# Designing a minibinder against a glycosyltransferase 2-like protein

The target is a glycosyltransferase 2-like domain-containing protein from Cyanophyceae.

Target sequence: MNSLLTIAIPTFNRTHLLDKQLAWLANSIRGFESDCEVIISDNCSTDETKEVIQKWQHAFAATQLRINRNRENIGAIKNIAYCINNATSKYVWTISDDDTIYAKTLADVLQVLRDNADLSLLILNFSNFNIKTNQQRFTRCFDIENDDVNPNGKG

Starting binder: MSYKIFFLPFIIFNTEKPDAELKYDPEKNEFVLYFNGSPKSLKYLYDFFKALEDAGILKVEYDEDTGEFTLSEADDDD

Structure prediction before any mutation:
Amino acid sequence: MNSLLTIAIPTFNRTHLLDKQLAWLANSIRGFESDCEVIISDNCSTDETKEVIQKWQHAFAATQLRINRNRENIGAIKNIAYCINNATSKYVWTISDDDTIYAKTLADVLQVLRDNADLSLLILNFSNFNIKTNQQRFTRCFDIENDDVNPNGKG
Amino acid sequence: MSYKIFFLPFIIFNTEKPDAELKYDPEKNEFVLYFNGSPKSLKYLYDFFKALEDAGILKVEYDEDTGEFTLSEADDDD
Repeated sequence: MNSLLTIAIPTFNRTHLLDKQLAWLANSIRGFESDCEVIISDNCSTDETKEVIQKWQHAFAATQLRINRNRENIGAIKNIAYCINNATSKYVWTISDDDTIYAKTLADVLQVLRDNADLSLLILNFSNFNIKTNQQRFTRCFDIENDDVNPNGKG
Repeated sequence: MSYKIFFLPFIIFNTEKPDAELKYDPEKNEFVLYFNGSPKSLKYLYDFFKALEDAGILKVEYDEDTGEFTLSEADDDD
């Protein structure tokens, strides 16, 4: 059973930022656990990153969670590429350990992905998501057969 | 090495469709977005990346011959 969305978090030596991001994810994924795969890829951190990941594992018990630790620091770009190459879901969303993401964004993303024909690409307008209680607005969806899909076409 | 803002949180892509594919280029250690869509969609995507570049979020180059966007880290000005 393949999930709809892989959420990938590459990280390196930023324990406090990762802790905050995993708290956001644990809260946001509630009710959507069967829709998501989560990949956490630790780029051979030397701080408390391993302990922080272990702390949060129980919060993701109902989620398909995959934890990777690289044998050496391979650089940020290759760590991200690892996440993308190992994702098993139809869609992939890579989130840094320090991105600020509004409270409703994950639910809105999942709704757009469920409601639209097989999208090729979904682009988020990050600057438009600033209130944790408001629905997000998406700028564009791309599909080979359709150039522009408007999720708000009903008005 | 830590990047301040990385472009990937703005992009959710379909792993089953090759016409909008984000690939890692090992020779340049960069991500390349291949896009094979209509001219209208291409113009929107180009304008979107240029807006992000103007905001200092990323650097973008577009190769008309290959249809590829090269997306890299914005300059780190301390």

All structures and outcomes here are computed predictions, not laboratory measurements.

## Design 1: F10L and L52K

Could you tell me whether F10L with L52K improves the binder's predicted affinity?

Prediction: Yes, affinity improves.

In a binder loop, L10 keeps the backbone hydrogen bond to target L124 and the contact with target F126. In the binder's helix, L52 has no lasting contact, whereas K52 bonds to the F126 backbone. That bond may help, but neither swap is tested alone. Both carry forward into the parent, the best design so far.

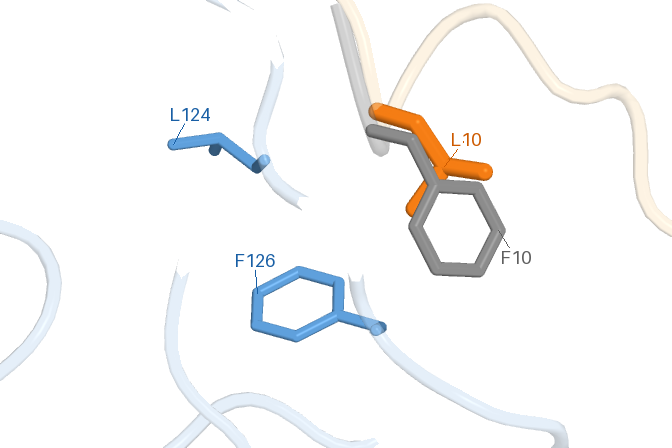
F10L beside target L124 and F126, with the old side chain gray, the new one orange and target residues blue. Here and below, any dashes link polar atoms that lie close in one sampled model; the text goes by what most predictions agree on, which may be fewer bonds.

## Design 2: L8M and F48I

Do L8M and F48I improve predicted binding, or are they a liability?

Prediction: They're a liability.

Loop residue M8 keeps leucine's contact with target I80 and adds T94. In the helix, F48I trades target I123 and N125 for F142, perhaps because isoleucine lacks the ring's reach. The parent stays.

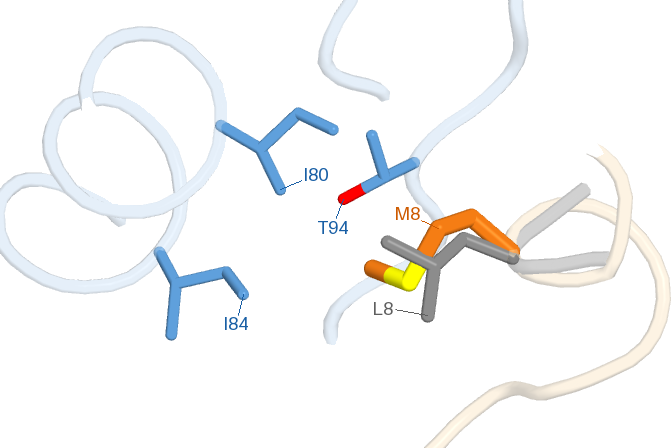
L8M beside target I80, I84 and T94.

## Design 3: I12Y and N29V

Plainly, do I12Y and N29V help or harm predicted binding?

Prediction: They harm it.

The parent's I12, on its first strand, nestles among target Y91, W93, V109, L122 and L124 and pairs with the L122 backbone. Y12 only grazes target N125 in a different pose, suggesting that tyrosine is too bulky for that hydrophobic site. Binder V29 keeps target I77 and adds K78. Neither swap is kept.

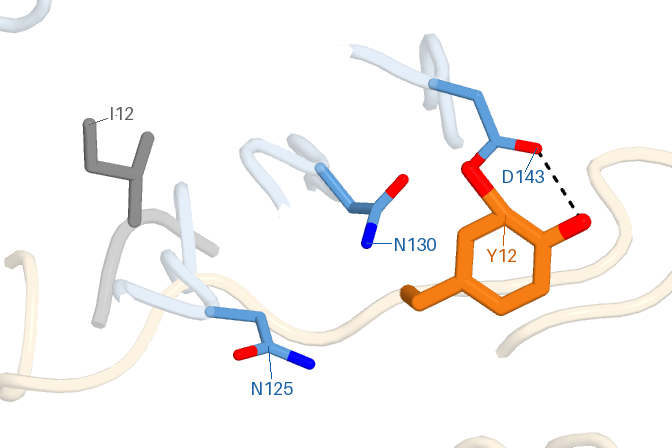
I12Y, with the old binder laid onto the new pose, near target N125, N130 and D143.

## Design 4: S41A and Y44K

Would S41A with Y44K raise the predicted affinity?

Prediction: No, affinity drops sharply.

Neither helix position holds the target steadily in the parent, and afterward A41 merely brushes target I144. Binder F48 loses target N125, but the contacts hardly explain so large a drop. The parent stands.

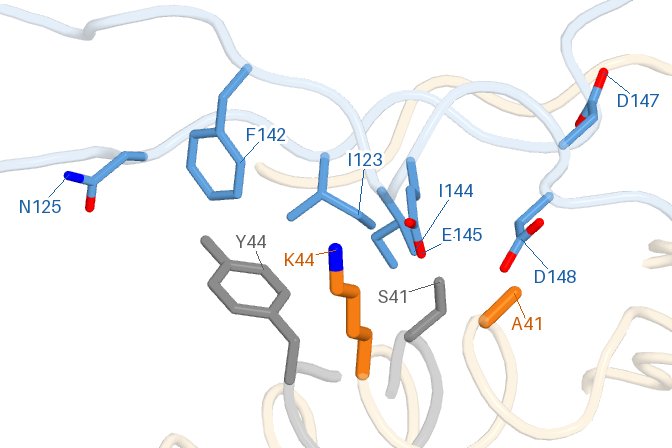
Y44K and S41A near target I123, N125, F142 and I144.

## Design 5: N14W and E73K

Are N14W and E73K an asset or a liability for modelled binding?

Prediction: A serious liability.

On the parent's first strand, N14 lies against target K90, Y91 and S120 and hydrogen bonds to the L119 and S120 backbones. Binder loop residue E73 has no steady partner. The new design cannot be placed reliably, possibly because tryptophan overfills a site suited to a small amide. Both swaps are dropped.

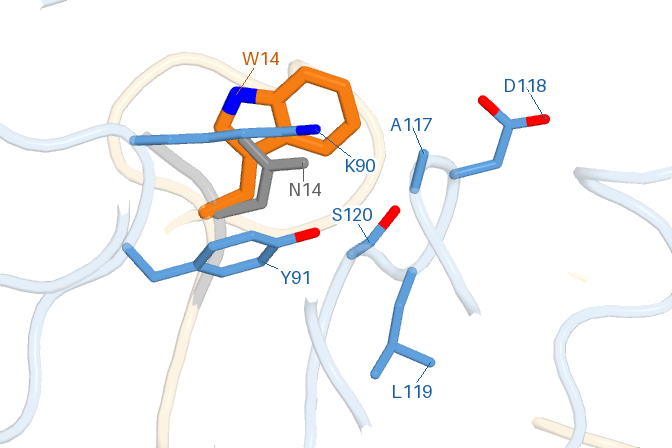
N14W beside target K90, Y91, L119 and S120.

## Design 6: T15D and N36I

Does T15D with N36I help or harm predicted binding?

Prediction: It harms it badly.

The parent's loop residue T15 hydrogen bonds to the backbones of target S89 and K90. D15 loses these bonds, and the binder sits differently. A carboxylate may be unwelcome beside backbone carbonyls. Binder position 36 has no lasting contact either way. The parent is unchanged.

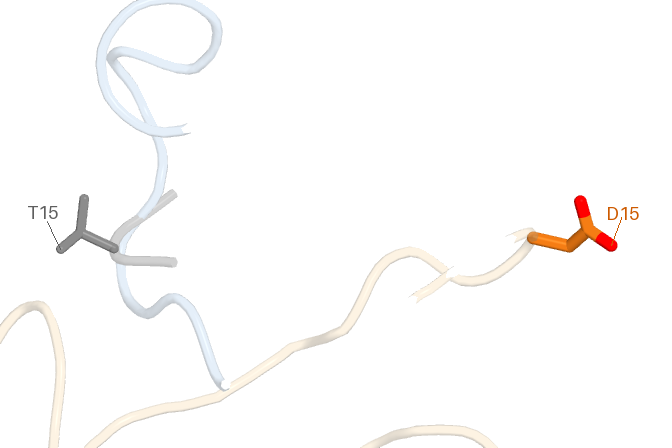
T15D, with the old binder laid onto the new pose and no target residue near enough to draw.

## Design 7: L10I and D19V

Can you say whether L10I and D19V improve the computed affinity?

Prediction: No, affinity falls steeply.

The parent's L10 pairs with target L124 and touches F126, while its loop residue D19 has no steady contact. No dependable pose emerges after the swaps. Isoleucine's branch near the backbone might disturb the pairing, but either swap could be responsible. Neither carries forward.

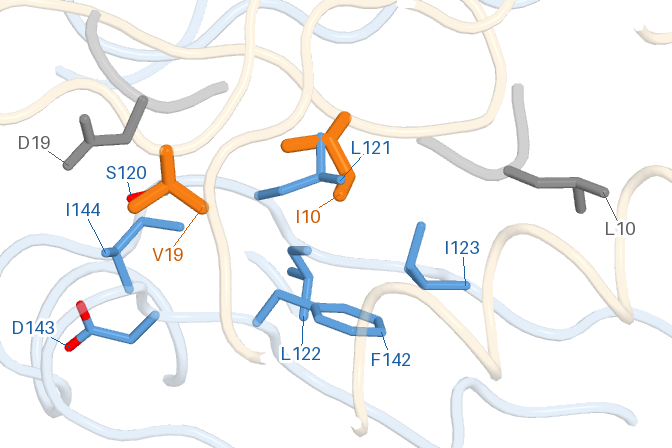
L10I and D19V, laid onto the earlier pose, near target S120, L122, I123 and F142.

## Design 8: F13L and K40I

Does F13L with K40I improve predicted binding, or is it a liability?

Prediction: It's a major liability.

In the parent, strand residue F13 rests on target I84 and V92 and pairs with the V92 backbone, while helix residue K40 touches target D148. The new pose is too uncertain to show whether losing the ring or the charge matters more. The parent stays.

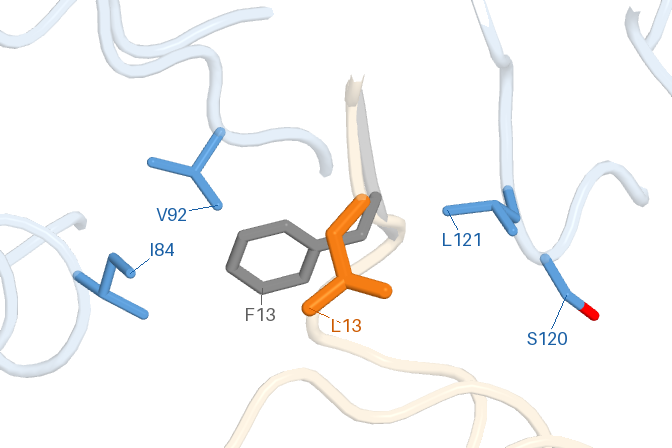
F13L beside target I84, V92, S120 and L121.

## Design 9: Y24I and F48Y

Simply put, do Y24I and F48Y help or harm modelled binding?

Prediction: They harm it.

On the binder's second strand, Y24 covers I77, K78 and A81 of a target helix. I24 meets target I80 and A81 instead, and binder F31 loses target A81 and I84. Binder Y48 keeps target I123 and trades N125 for a bond to the L124 backbone. Disturbed packing on the target helix may outweigh that bond. Both swaps are discarded.

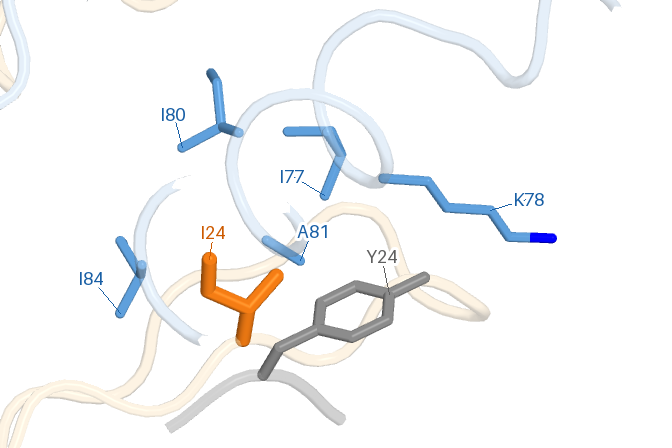
Y24I beside target I77, K78, I80, A81 and I84.

## Design 10: P9N and F13A

Could you tell me whether P9N with F13A improves predicted affinity?

Prediction: No, affinity drops.

Binder position 9 leaves target W93, I95 and D99 for L124 and F126, displacing binder L10. Position 13 leaves target I84 and V92 for Y91 and S120. The strand appears to slip by one residue, though neither swap alone can be blamed. The parent stands.

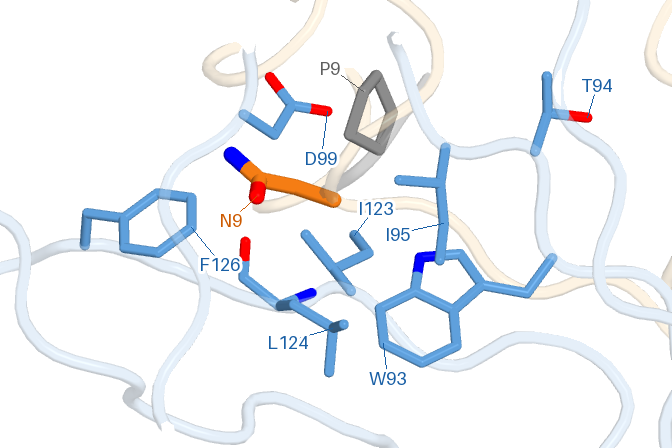
P9N near target W93, D99, L124 and F126.

## Design 11: Y3K and F31L

Do Y3K and F31L strengthen predicted binding, or are they a liability?

Prediction: They're a severe liability.

On the binder's third strand, F31 spans target I77, I80, A81 and I84, whereas L31 reaches only I77. Binder L8 and F48 also lose contacts. A broad ring probably covers this hydrophobic helix face better. Binder position 3 has no steady partner in either form. Neither swap is kept.

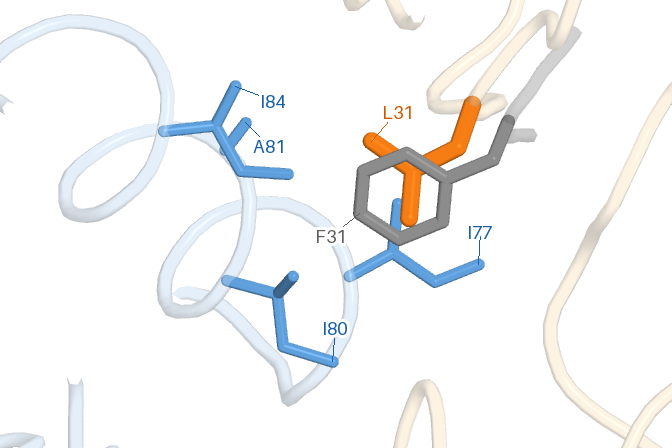
F31L beside target I77, I80, A81 and I84.

## Design 12: I5P and T15L

Plainly, do I5P and T15L help or harm predicted binding?

Prediction: They help.

Binder L15 gives up threonine's side-chain hydrogen bonds but keeps the backbone pairing with target K90 and leans on V92, while binder F13 loses its packing against target I84 and V92. Leucine may suit that nonpolar spot. Binder position 5 stays off the target, though proline could stiffen its loop. Both swaps enter the parent.

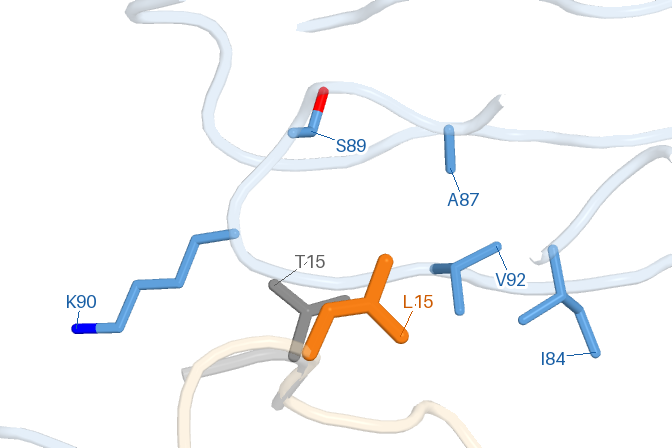
T15L beside target S89, K90 and V92.

## Design 13: D19S and F35V

Would D19S with F35V improve the expected affinity?

Prediction: No, affinity drops a long way.

Binder S19 keeps the bond that D19 now makes to target S120 and adds target E145. On the third strand, V35 reaches target I144, where F35 has no steady contact. However, binder K17 exchanges its salt bridge with target D118 for a backbone bond, and binder Y44 loses target I123. These indirect losses may outweigh the gains. The parent stays.

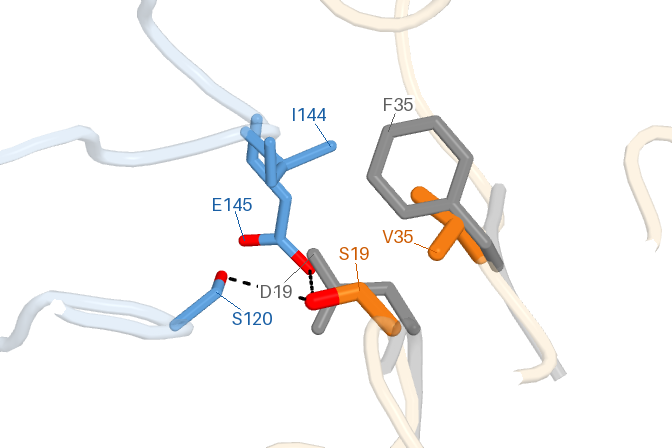
D19S and F35V near target S120, I144 and E145.

## Design 14: P9N and L10Q

Are P9N and L10Q an improvement or a liability for predicted binding?

Prediction: An improvement.

Both loop positions keep their backbone bonds, to target W93 and L124 respectively. Binder N9 adds a hydrogen bond to target D99, and Q10 adds bonds to the target backbone at L124 and F126. The amides seem to satisfy polar groups that proline and leucine cannot. With binder F13 present, the slip of design 10 does not recur. Both swaps carry forward.

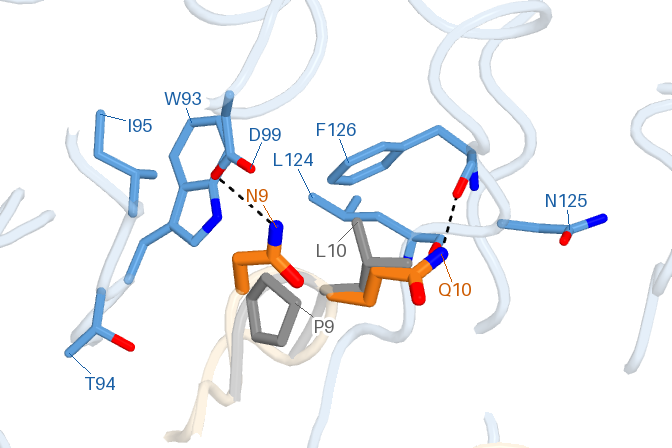
L10Q and P9N beside target W93, D99, L124 and F126.

## Design 15: N14A and S41E

Does N14A with S41E help or harm computed binding?

Prediction: It harms it.

Binder A14 still pairs with target S120 but loses asparagine's bonds to target D118 and L119 and its contact with K90. In the helix, E41 gives up serine's current contacts with target F142 and D147, and the pose shifts. Either loss could matter. The parent is unchanged.

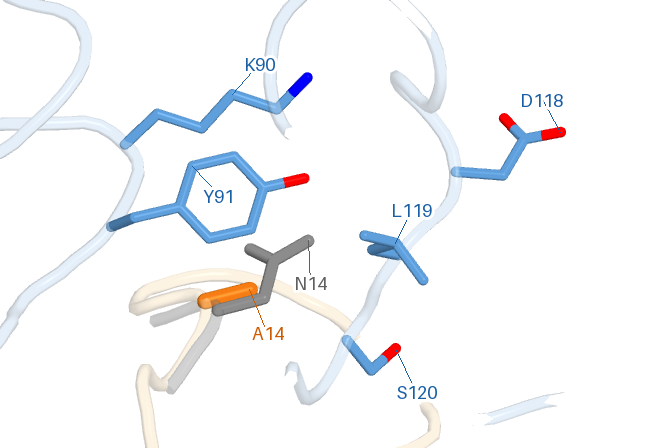
N14A beside target K90, Y91, D118, L119 and S120.

## Design 16: F35Y and S41E

Can you say whether F35Y with S41E improves predicted affinity?

Prediction: No, affinity is about steady.

Binder Y35 gains a contact with target L121, while E41 again loses target F142 and D147. This points to N14A as the likelier cause in design 15, unless Y35 masks a cost here. Neither swap is adopted.

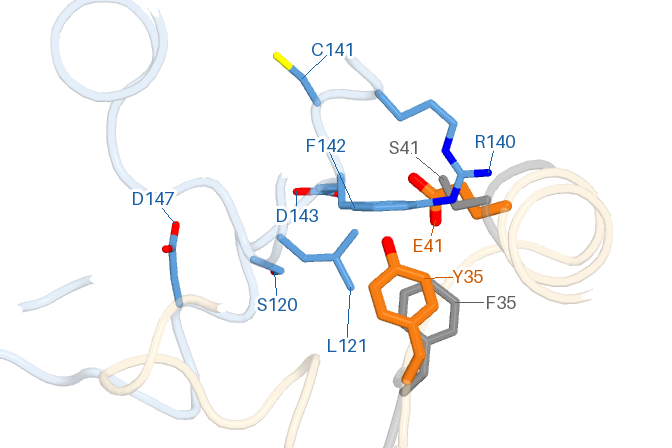
S41E and F35Y near target L121, F142 and D147.

## Design 17: F6W and L15Q

Do F6W and L15Q improve modelled binding, or are they a liability?

Prediction: They're a liability.

The parent's loop residue F6 lies on target I77 and I80, but the larger W6 finds no stable contact, and the pose shifts. Binder Q15 keeps leucine's partners and adds bonds to the backbones of target A87 and S89. The lost hydrophobic packing may count for more than those bonds. The parent stands.

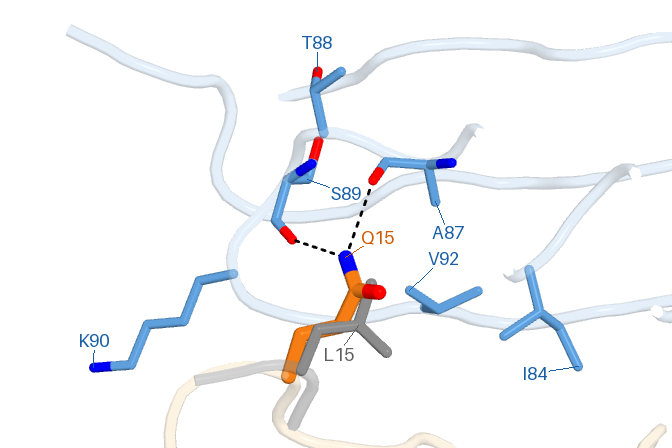
L15Q beside target A87, S89, K90 and V92.

## Design 18: N9M and S38N

Simply put, do N9M and S38N help or harm predicted binding?

Prediction: They harm it greatly.

Binder M9 keeps the backbone bond to target W93 and touches D99 and F126, but loses the hydrogen bond to D99. In another loop, N38 loses serine's bond to target D147, and binder F6 comes away from target I77. The missing bonds to the two aspartates are a plausible cause. Neither swap is kept.

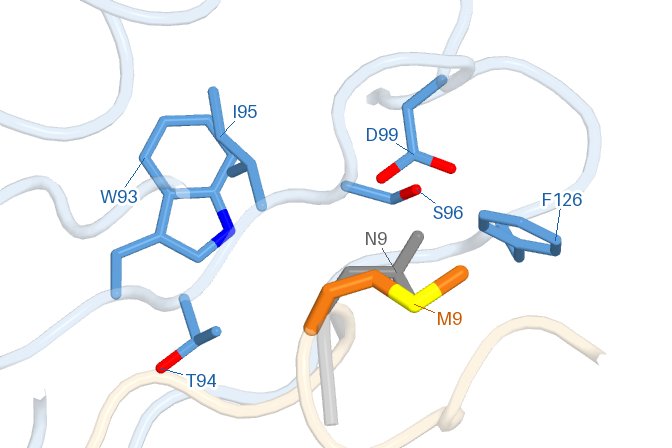
N9M beside target W93, D99 and F126.

## What the predictions favor

Design 14 is the best overall, with a confidently modelled interface and far better predicted binding than the start. It carries I5P, P9N, F10Q (by way of leucine), T15L and L52K.

Final binder: MSYKPFFLNQIIFNLEKPDAELKYDPEKNEFVLYFNGSPKSLKYLYDFFKAKEDAGILKVEYDEDTGEFTLSEADDDD

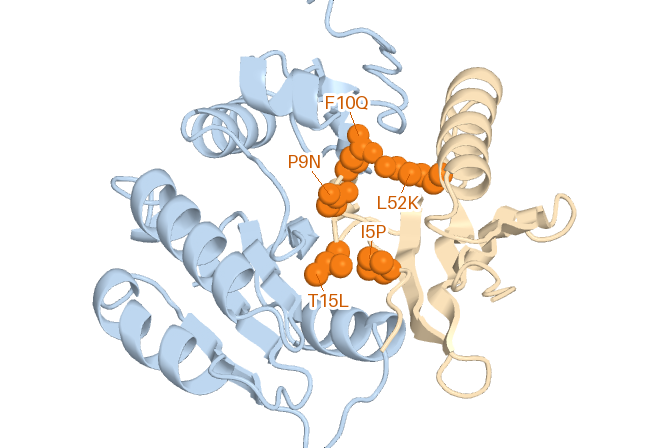
The final complex, with the target pale blue, the binder pale orange and side chains that differ from the start as orange spheres.

Because the swaps come in pairs, preferences at single positions are inferences. The predictions favor a binder segment, positions 9 to 15, whose backbone bonds to target K90, V92 and W93 on one side and S120, L122 and L124 on the other. They favor amides at 9, 10 and 14, a compact hydrophobic side chain at 12, phenylalanine at 13 and leucine at 15.

Around that segment, they favor binder rings F6, Y24 and F31 against the target helix from I77 to I84, binder F48 on target I123, and positive binder K17 beside target D118.

They argue against bulky aromatics at binder positions 12 and 14, aspartate at 15, tryptophan at 6, methionine at 9, and aliphatic replacements for the rings at 13, 24, 31 and 48. Added contacts seem to offer little when existing packing or the strand's alignment is disturbed.